# Fitting a nanobody to a bacterial S1 domain

How can a binder cover a surface where greasy side chains lie among charged ones? Burying hydrocarbon is favorable, but taking water away from a charge is costly unless a polar partner replaces it. Our target, a bacterial S1 motif domain-containing protein, poses this problem across its strands and loops.

Target sequence: MKRVEEITADIEVGKIYEGRVAKLMDFGAFVNILPGKDGLVHISQISDERVENVSDKLSEGEIVKVKVLEVDKQGRVRLSMKAANE

Starting nanobody: EVQLVESGGGVVQPGGSLRLSCAASGFTISNAGMYWYRQAAGIERELIASIFTDGDIWYVDSVKGRFTISRDNSENTMYLQMNSLRAEDTGLYYCARLDGSGSNLANAKLYWGQGTLVTVSS

Predicted complex (target, then binder):
Amino acid sequence: MKRVEEITADIEVGKIYEGRVAKLMDFGAFVNILPGKDGLVHISQISDERVENVSDKLSEGEIVKVKVLEVDKQGRVRLSMKAANE
Amino acid sequence: EVQLVESGGGVVQPGGSLRLSCAASGFTISNAGMYWYRQAAGIERELIASIFTDGDIWYVDSVKGRFTISRDNSENTMYLQMNSLRAEDTGLYYCARLDGSGSNLANAKLYWGQGTLVTVSS
Repeated sequence: MKRVEEITADIEVGKIYEGRVAKLMDFGAFVNILPGKDGLVHISQISDERVENVSDKLSEGEIVKVKVLEVDKQGRVRLSMKAANE
Repeated sequence: EVQLVESGGGVVQPGGSLRLSCAASGFTISNAGMYWYRQAAGIERELIASIFTDGDIWYVDSVKGRFTISRDNSENTMYLQMNSLRAEDTGLYYCARLDGSGSNLANAKLYWGQGTLVTVSS
């Protein structure tokens, strides 16, 4: 089993990935950016334009560009589509 | 054990104000994405406000400018300040927490409180 720091080092903060939308939620979308590695694009991070409903802008299976903003205290990868298109 | 207990609901006239509280136990509120949902009769639950771990906030358009989400980490409690209430705001209000302990999408789910009833009578 690889150590936690090695697993975290596979994801680079600030790097842009092409990820696949794995699941839509009311609060955002989970996006797969590497094998076995998902991150959350919060609804506020989908577009510069205000997003009312996630499903109006995204579909499961869609390929999107996302930037890694950070790994949160819970170990969850935080992603932004807004930041990837700046 | 994760618990979320909403309070502060009640009956209020249009234009009135209420403050809802969501007292959390079993986790530290600042370490999780936290959400307010509401459910009117015959309608699916609607996400109306969120506050993420870094303080990033989102509101649905129908409440933006009238409702304010906040948290008090010393009390481990999230709040929803509701101003300028309207009849369409009537419903059962839930707080919810995204499971923040996992990095596995398959196990991600929302934990819900019991809800607190808000009635805006016209």

All structures and outcomes here are computed predictions, not measurements, and real binding may differ. Residues are numbered sequentially along each chain, not by an antibody scheme. Each variant is built from and compared with the working design, the best so far.

## Design 1: serine 101 to tryptophan

What does a large ring do in CDR3, the third binding loop?

Prediction: The design ranks better, and the swap is kept. Serine only grazes target Gln74, whereas tryptophan lies against Phe30, Leu40, Arg76 and Val77. Its broad ring probably shields a hydrophobic patch that serine cannot cover.

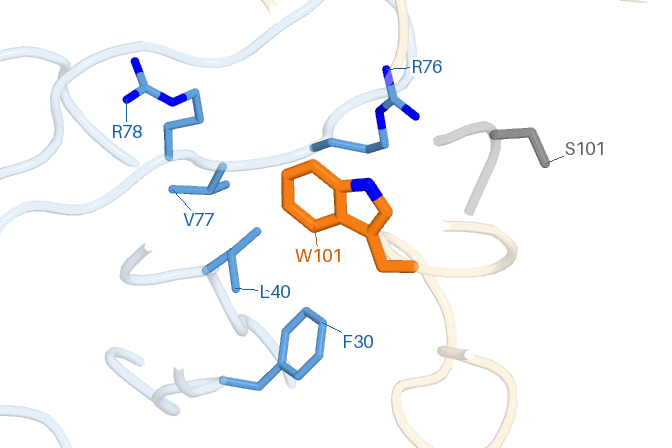
Serine 101 (gray, old) to tryptophan (orange, new), with target Phe30, Leu40, Arg76 and Val77 in blue. These views use one predicted model apiece and draw its polar contacts as dashes; only those that persist from model to model count as bonds in the text.

## Design 2: leucine 105 to tryptophan

How does a second tryptophan fare nearby?

Prediction: It is expected to stabilize the complex and joins the working design. Both residues touch target Phe30, but tryptophan adds packing against Lys23, and the position's backbone hydrogen bond moves from Lys23 to Asp38. Binder Ser103 also gains a backbone bond to Asp38, suggesting a better seated loop.

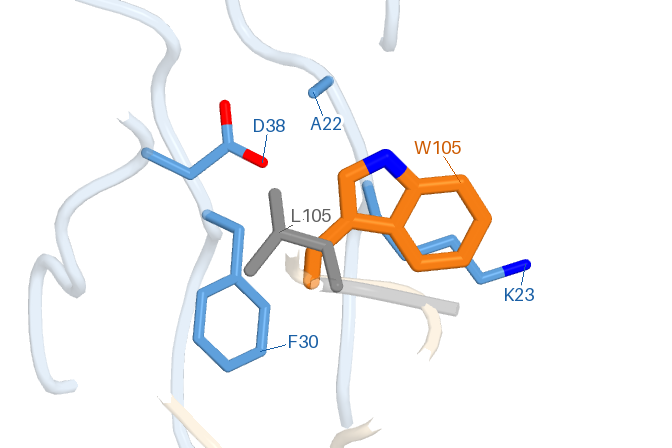
Leucine 105 to tryptophan, with target Ala22, Lys23, Phe30 and Asp38.

## Design 3: tyrosine 35 to leucine, tryptophan 58 to threonine

What happens when rings in CDR1 and CDR2 become smaller side chains?

Prediction: The effect is strongly negative, so neither swap stays. Leu35 retains target Phe27 but loses His42. Thr58 retains Ile43 but loses Ser44, Glu52 and a hydrogen bond to the Val51 backbone. Either swap could be responsible.

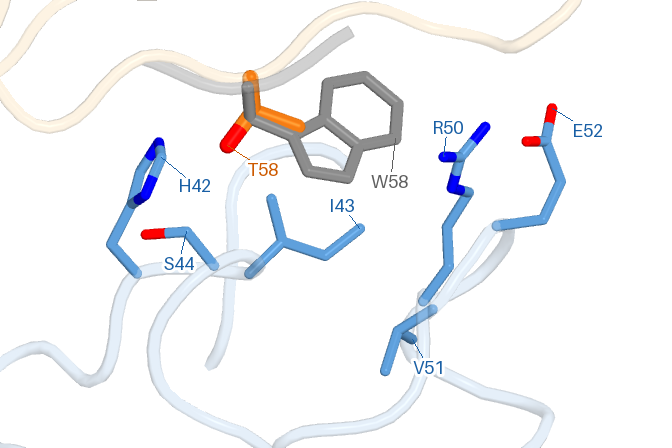
Tryptophan 58 to threonine, with target Ile43, Ser44, Val51 and Glu52.

## Design 4: tyrosine 35 to arginine, phenylalanine 52 to tyrosine

Does added polarity suit these positions?

Prediction: The pair ranks far worse and is dropped. The original rings cover target Phe27, Leu40, His42 and Arg78. A buried charge or hydroxyl might be costly there, but the variant cannot be placed reliably, so its contacts are unknown.

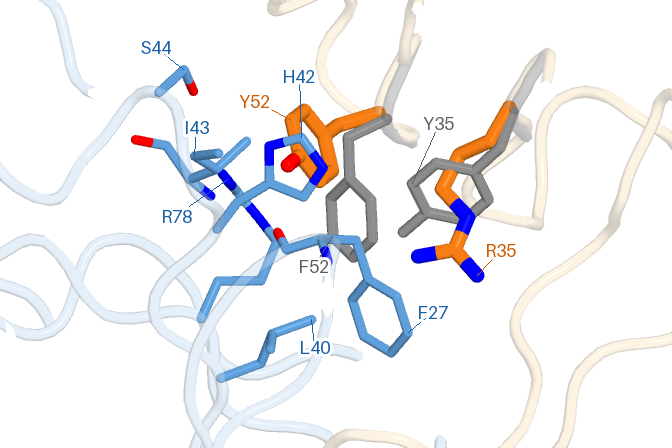
Tyrosine 35 to arginine and phenylalanine 52 to tyrosine, overlaid on the earlier pose with target Phe27, Leu40, His42 and Arg78.

## Design 5: tryptophan 101 to lysine, serine 103 to alanine

How does CDR3 respond to a flexible cation and one less hydroxyl?

Prediction: Modelled binding diminishes, and the working design stands. Lys101 finds no lasting partner, giving up tryptophan's hydrophobic contacts, while Ala103 loses the backbone bond to target Asp38. Binder Trp105 shifts onto target Leu40 and Arg76, apparently without compensating.

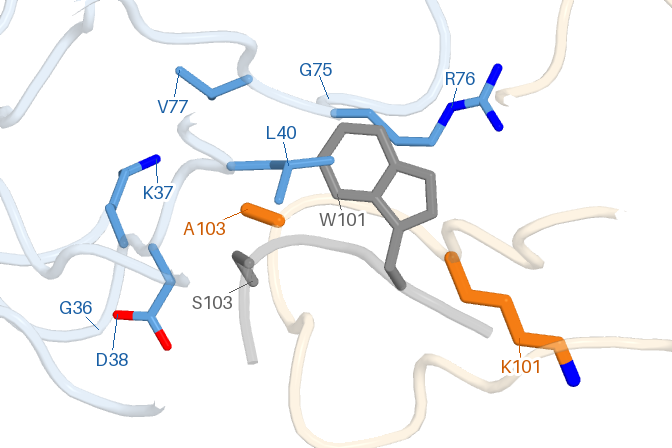
Tryptophan 101 to lysine and serine 103 to alanine, with target Lys37, Asp38, Leu40 and Arg76.

## Design 6: phenylalanine 52 to leucine

Does this CDR2 position need a ring?

Prediction: The rank is about the same, and phenylalanine stays. Leucine keeps target His42 but lets go of Leu40 and Arg78, while binder Ser50 gains a hydrogen bond to His42. A smaller hydrophobic group seems sufficient.

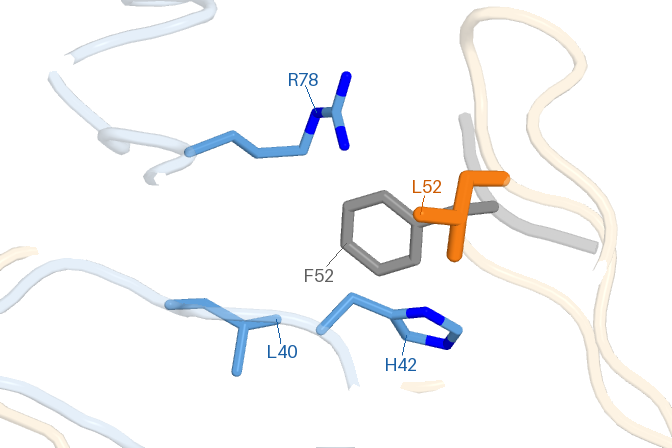
Phenylalanine 52 to leucine, with target Leu40, His42 and Arg78.

## Design 7: tryptophan 58 to tyrosine, alanine 108 to proline

What follows from a smaller CDR2 ring and a stiffer CDR3?

Prediction: Together they are expected to destabilize the complex greatly, and both are discarded. Tyr58 preserves tryptophan's contacts except target Glu52. Pro108 keeps Phe30 and adds Lys23, but binder Ser103 loses its bond to Asp38. Proline may distort the loop, though the two effects cannot be separated.

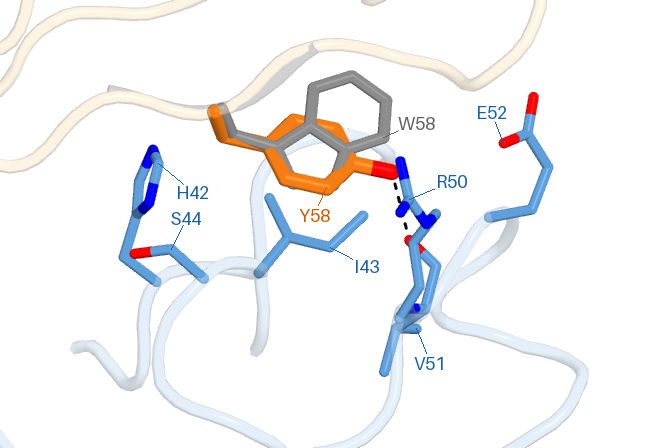
Tryptophan 58 to tyrosine, with target Ile43, Ser44, Val51 and Glu52.

## Design 8: asparagine 31 to aspartate

Does a negative charge matter at this CDR1 position?

Prediction: The effect is neutral, and asparagine remains. Both residues hydrogen-bond to target Arg76 through their backbone, which probably makes the side chain secondary.

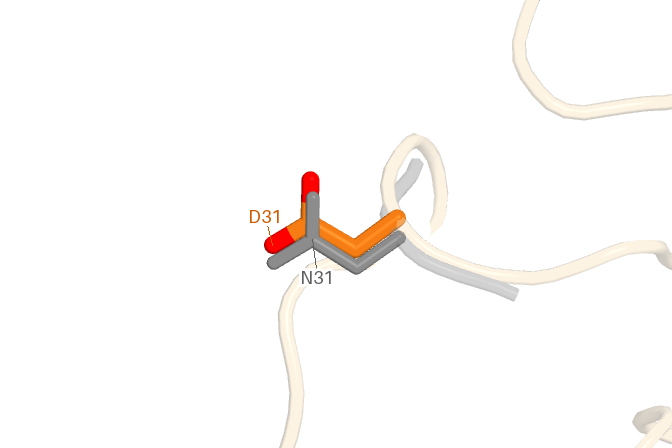
Asparagine 31 to aspartate, with no target residue near enough to draw.

## Design 9: tryptophan 58 to methionine

Can a flexible hydrophobic chain replace this ring?

Prediction: Computed binding diminishes sharply, so tryptophan stays. Methionine touches only target Ile43, losing Ser44, Glu52 and the bond to the Val51 backbone. This lone swap suggests that tryptophan's breadth, and perhaps its ring NH, matter.

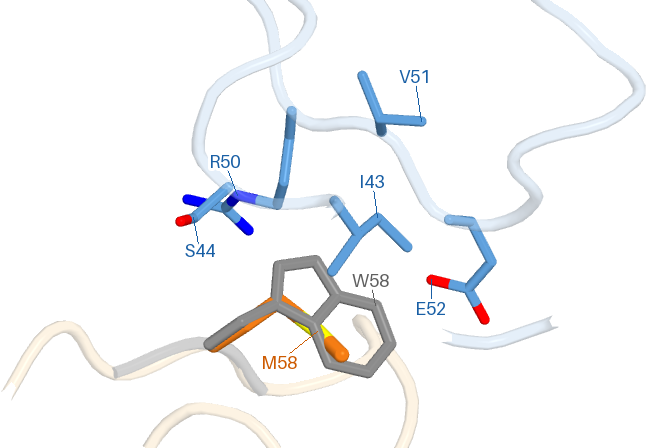
Tryptophan 58 to methionine, with target Ile43, Ser44, Val51 and Glu52.

## Design 10: serine 103 to histidine

What does a polar ring do between the CDR3 tryptophans?

Prediction: The ranking hardly moves, and serine is retained. Histidine preserves packing against target Lys37 and the backbone bond to Asp38, adding a hydrogen bond to the Gly75 backbone. That bond may merely replace one with water.

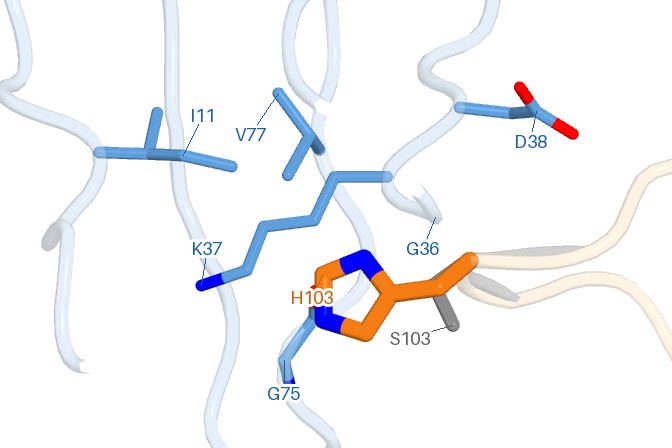
Serine 103 to histidine, with target Lys37, Asp38 and Gly75.

## Design 11: aspartate 54 to serine, leucine 110 to tryptophan

What if CDR2 sheds a charge while CDR3 gains bulk?

Prediction: Expected stability is essentially unchanged, and neither swap is adopted. Ser54 touches target Arg78 without the former salt bridge, and Trp110 meets Phe27 as leucine does. Binder Asp99 gains a salt bridge to target Arg76, so gains and losses may cancel.

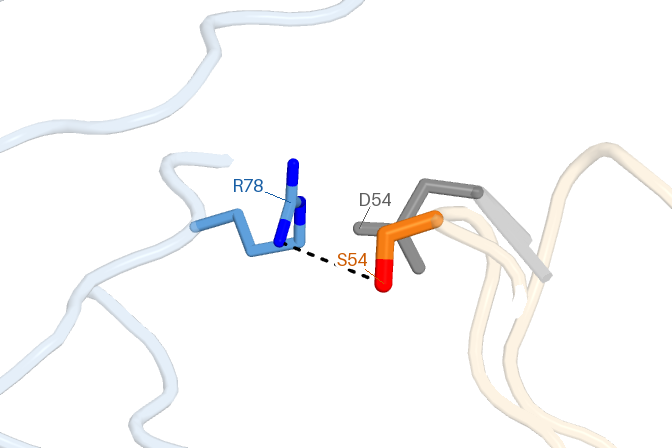
Aspartate 54 to serine, with target Arg78.

## Design 12: tryptophan 101 to serine

With binder Trp105 present, can serine return here?

Prediction: This design ranks far worse and is set aside. Contacts from position 101 to target Phe30, Leu40, Arg76 and Val77 vanish, and the nanobody shifts. Trp101 appears to anchor the loop.

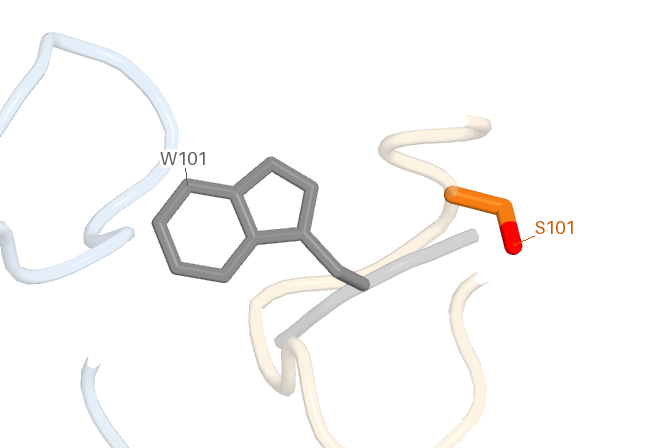
Tryptophan 101 to serine, with no target residue within drawing range.

## Design 13: threonine 53 to valine

Does exchanging a hydroxyl for a methyl matter in CDR2?

Prediction: The effect is negligible, leaving threonine in place. Threonine only brushes target Glu70 and Arg78, and valine only Arg78, so little seems to be at stake.

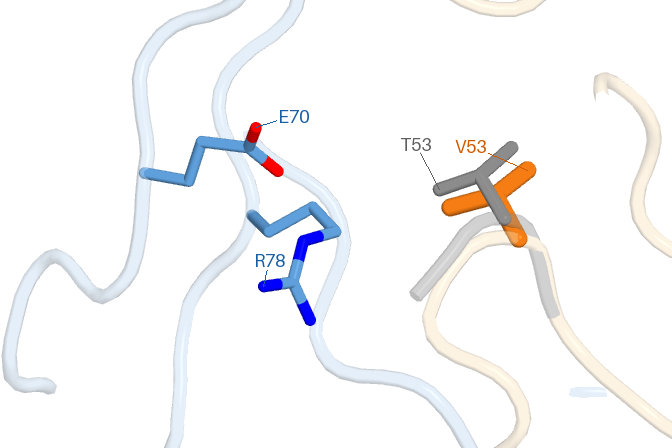
Threonine 53 to valine, with target Glu70 and Arg78.

## Design 14: aspartate 54 to glutamate

How does a longer acid fare?

Prediction: It ranks level with the working design, which keeps aspartate. Glutamate loses the packing and salt bridge with target Arg78, but binder Asp56 pairs with that arginine instead, plausibly compensating.

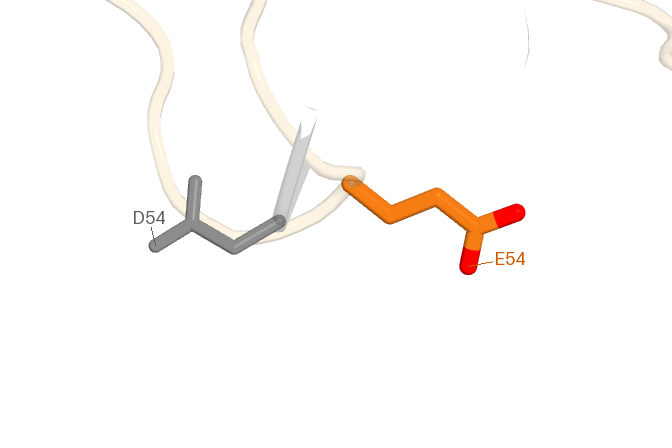
Aspartate 54 to glutamate, with no target residue close enough to show.

## Design 15: leucine 110 to phenylalanine

Does an aromatic ring suit the end of CDR3?

Prediction: The swap is expected to destabilize the complex, so leucine stays. Both side chains rest against target Phe27, and the contacts do not explain the decline. Size alone is an unlikely cause, since design 11 accommodates tryptophan.

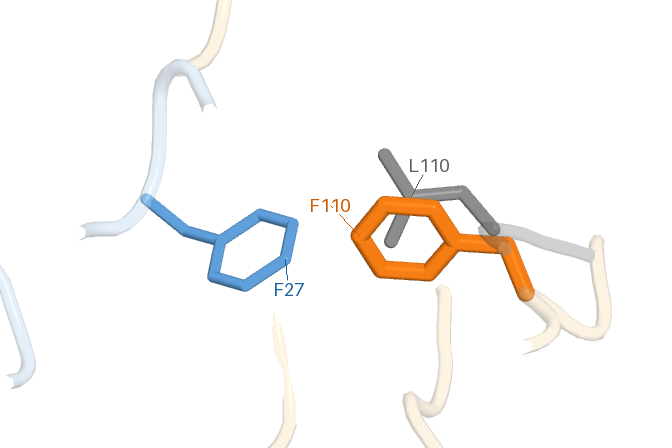
Leucine 110 to phenylalanine, with target Phe27.

## Design 16: glycine 33 to aspartate, phenylalanine 52 to leucine

What happens when a CDR1 acid accompanies the smaller CDR2 residue?

Prediction: The pair is expected to boost binding, and both swaps enter the working design. Where glycine has no stable contact, Asp33 forms a salt bridge with target Arg78, replacing the one from binder Asp54. Binder Thr53 also hydrogen-bonds to that arginine.

Leu52 keeps only target His42. Because leucine alone is neutral in design 6, aspartate probably supplies the gain, though it may need the room that leucine leaves.

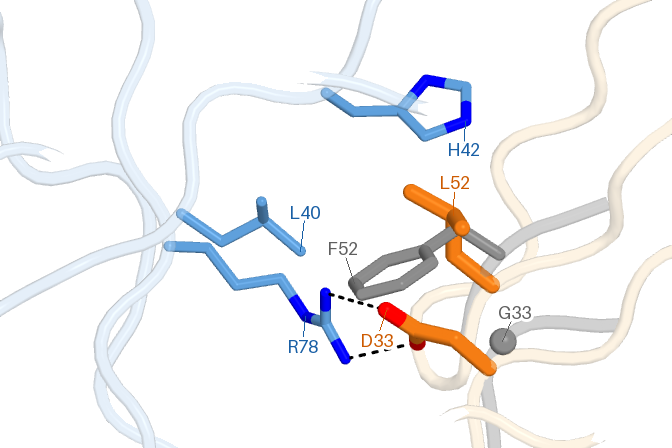
Glycine 33 to aspartate and phenylalanine 52 to leucine, with target Leu40, His42 and Arg78.

## Design 17: tryptophan 101 to serine

Is serine sufficient alongside the new salt bridge?

Prediction: The effect is negative, and tryptophan is retained. Its contacts, now including target Arg78, give way to glancing ones with Gln74 and Arg76. Binder Trp105 moves onto Leu40 and Arg76, as in design 5, and both backbone bonds to target Asp38 disappear.

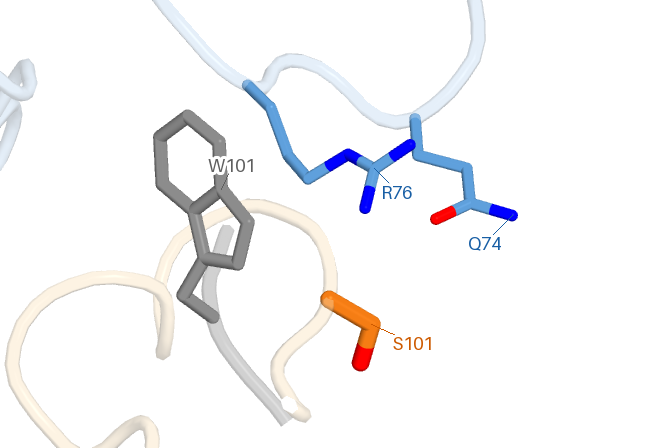
Tryptophan 101 to serine, with target Gln74 and Arg76.

## Design 18: asparagine 31 to aspartate

Does this swap behave differently with binder Asp33 nearby?

Prediction: Modelled binding holds steady, so asparagine stays. The backbone bond to target Arg76 persists, and the added charge again finds no salt bridge.

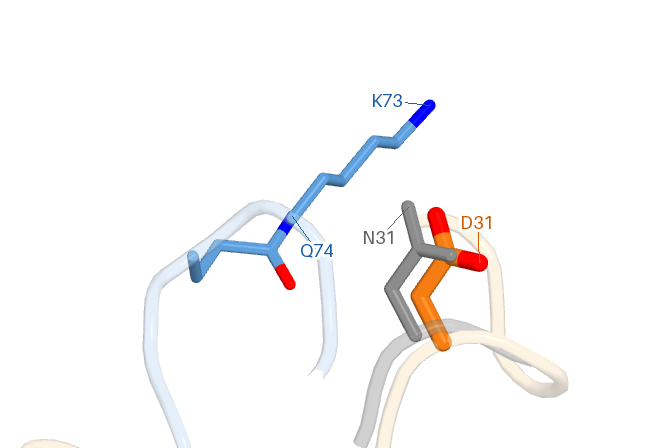
Asparagine 31 to aspartate, with target Lys73 and Gln74.

## What this target asks of a binder

Design 16 is the best overall, carrying Asp33, Leu52, Trp101 and Trp105. It ranks far better than the start, and its interface is predicted with moderate confidence.

Final sequence: EVQLVESGGGVVQPGGSLRLSCAASGFTISNADMYWYRQAAGIERELIASILTDGDIWYVDSVKGRFTISRDNSENTMYLQMNSLRAEDTGLYYCARLDGWGSNWANAKLYWGQGTLVTVSS

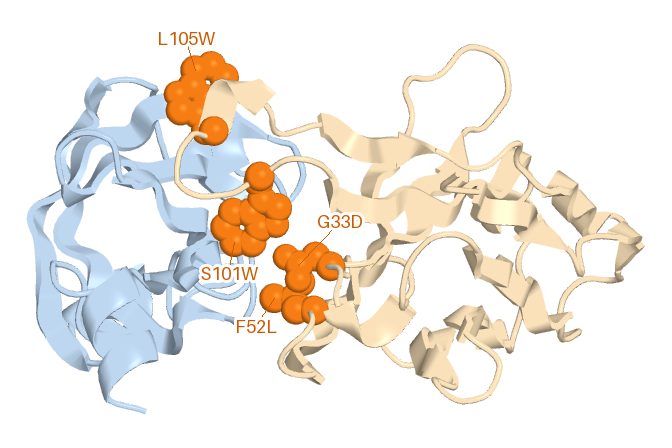
The final complex, with the target pale blue, the binder pale orange and side chains differing from the start as orange spheres.

The predictions favor broad aromatic surfaces at three binder positions: Trp101 over target Phe30, Leu40 and Val77, Trp105 beside Lys23 and Phe30, and Trp58 against His42, Ile43 and Ser44. They also favor an acid at binder position 33 facing target Arg78, with leucine at 52. Around target Phe27, the best design retains Tyr35 and Leu110.

Binder positions 31, 53, 54 and 103 tolerate the single swaps tried. The predictions argue against serine at 101, methionine at 58 and phenylalanine at 110. Replacing Tyr35, or introducing Thr58, Tyr58, Lys101 or Pro108, also warrants caution, although that evidence comes only from paired swaps.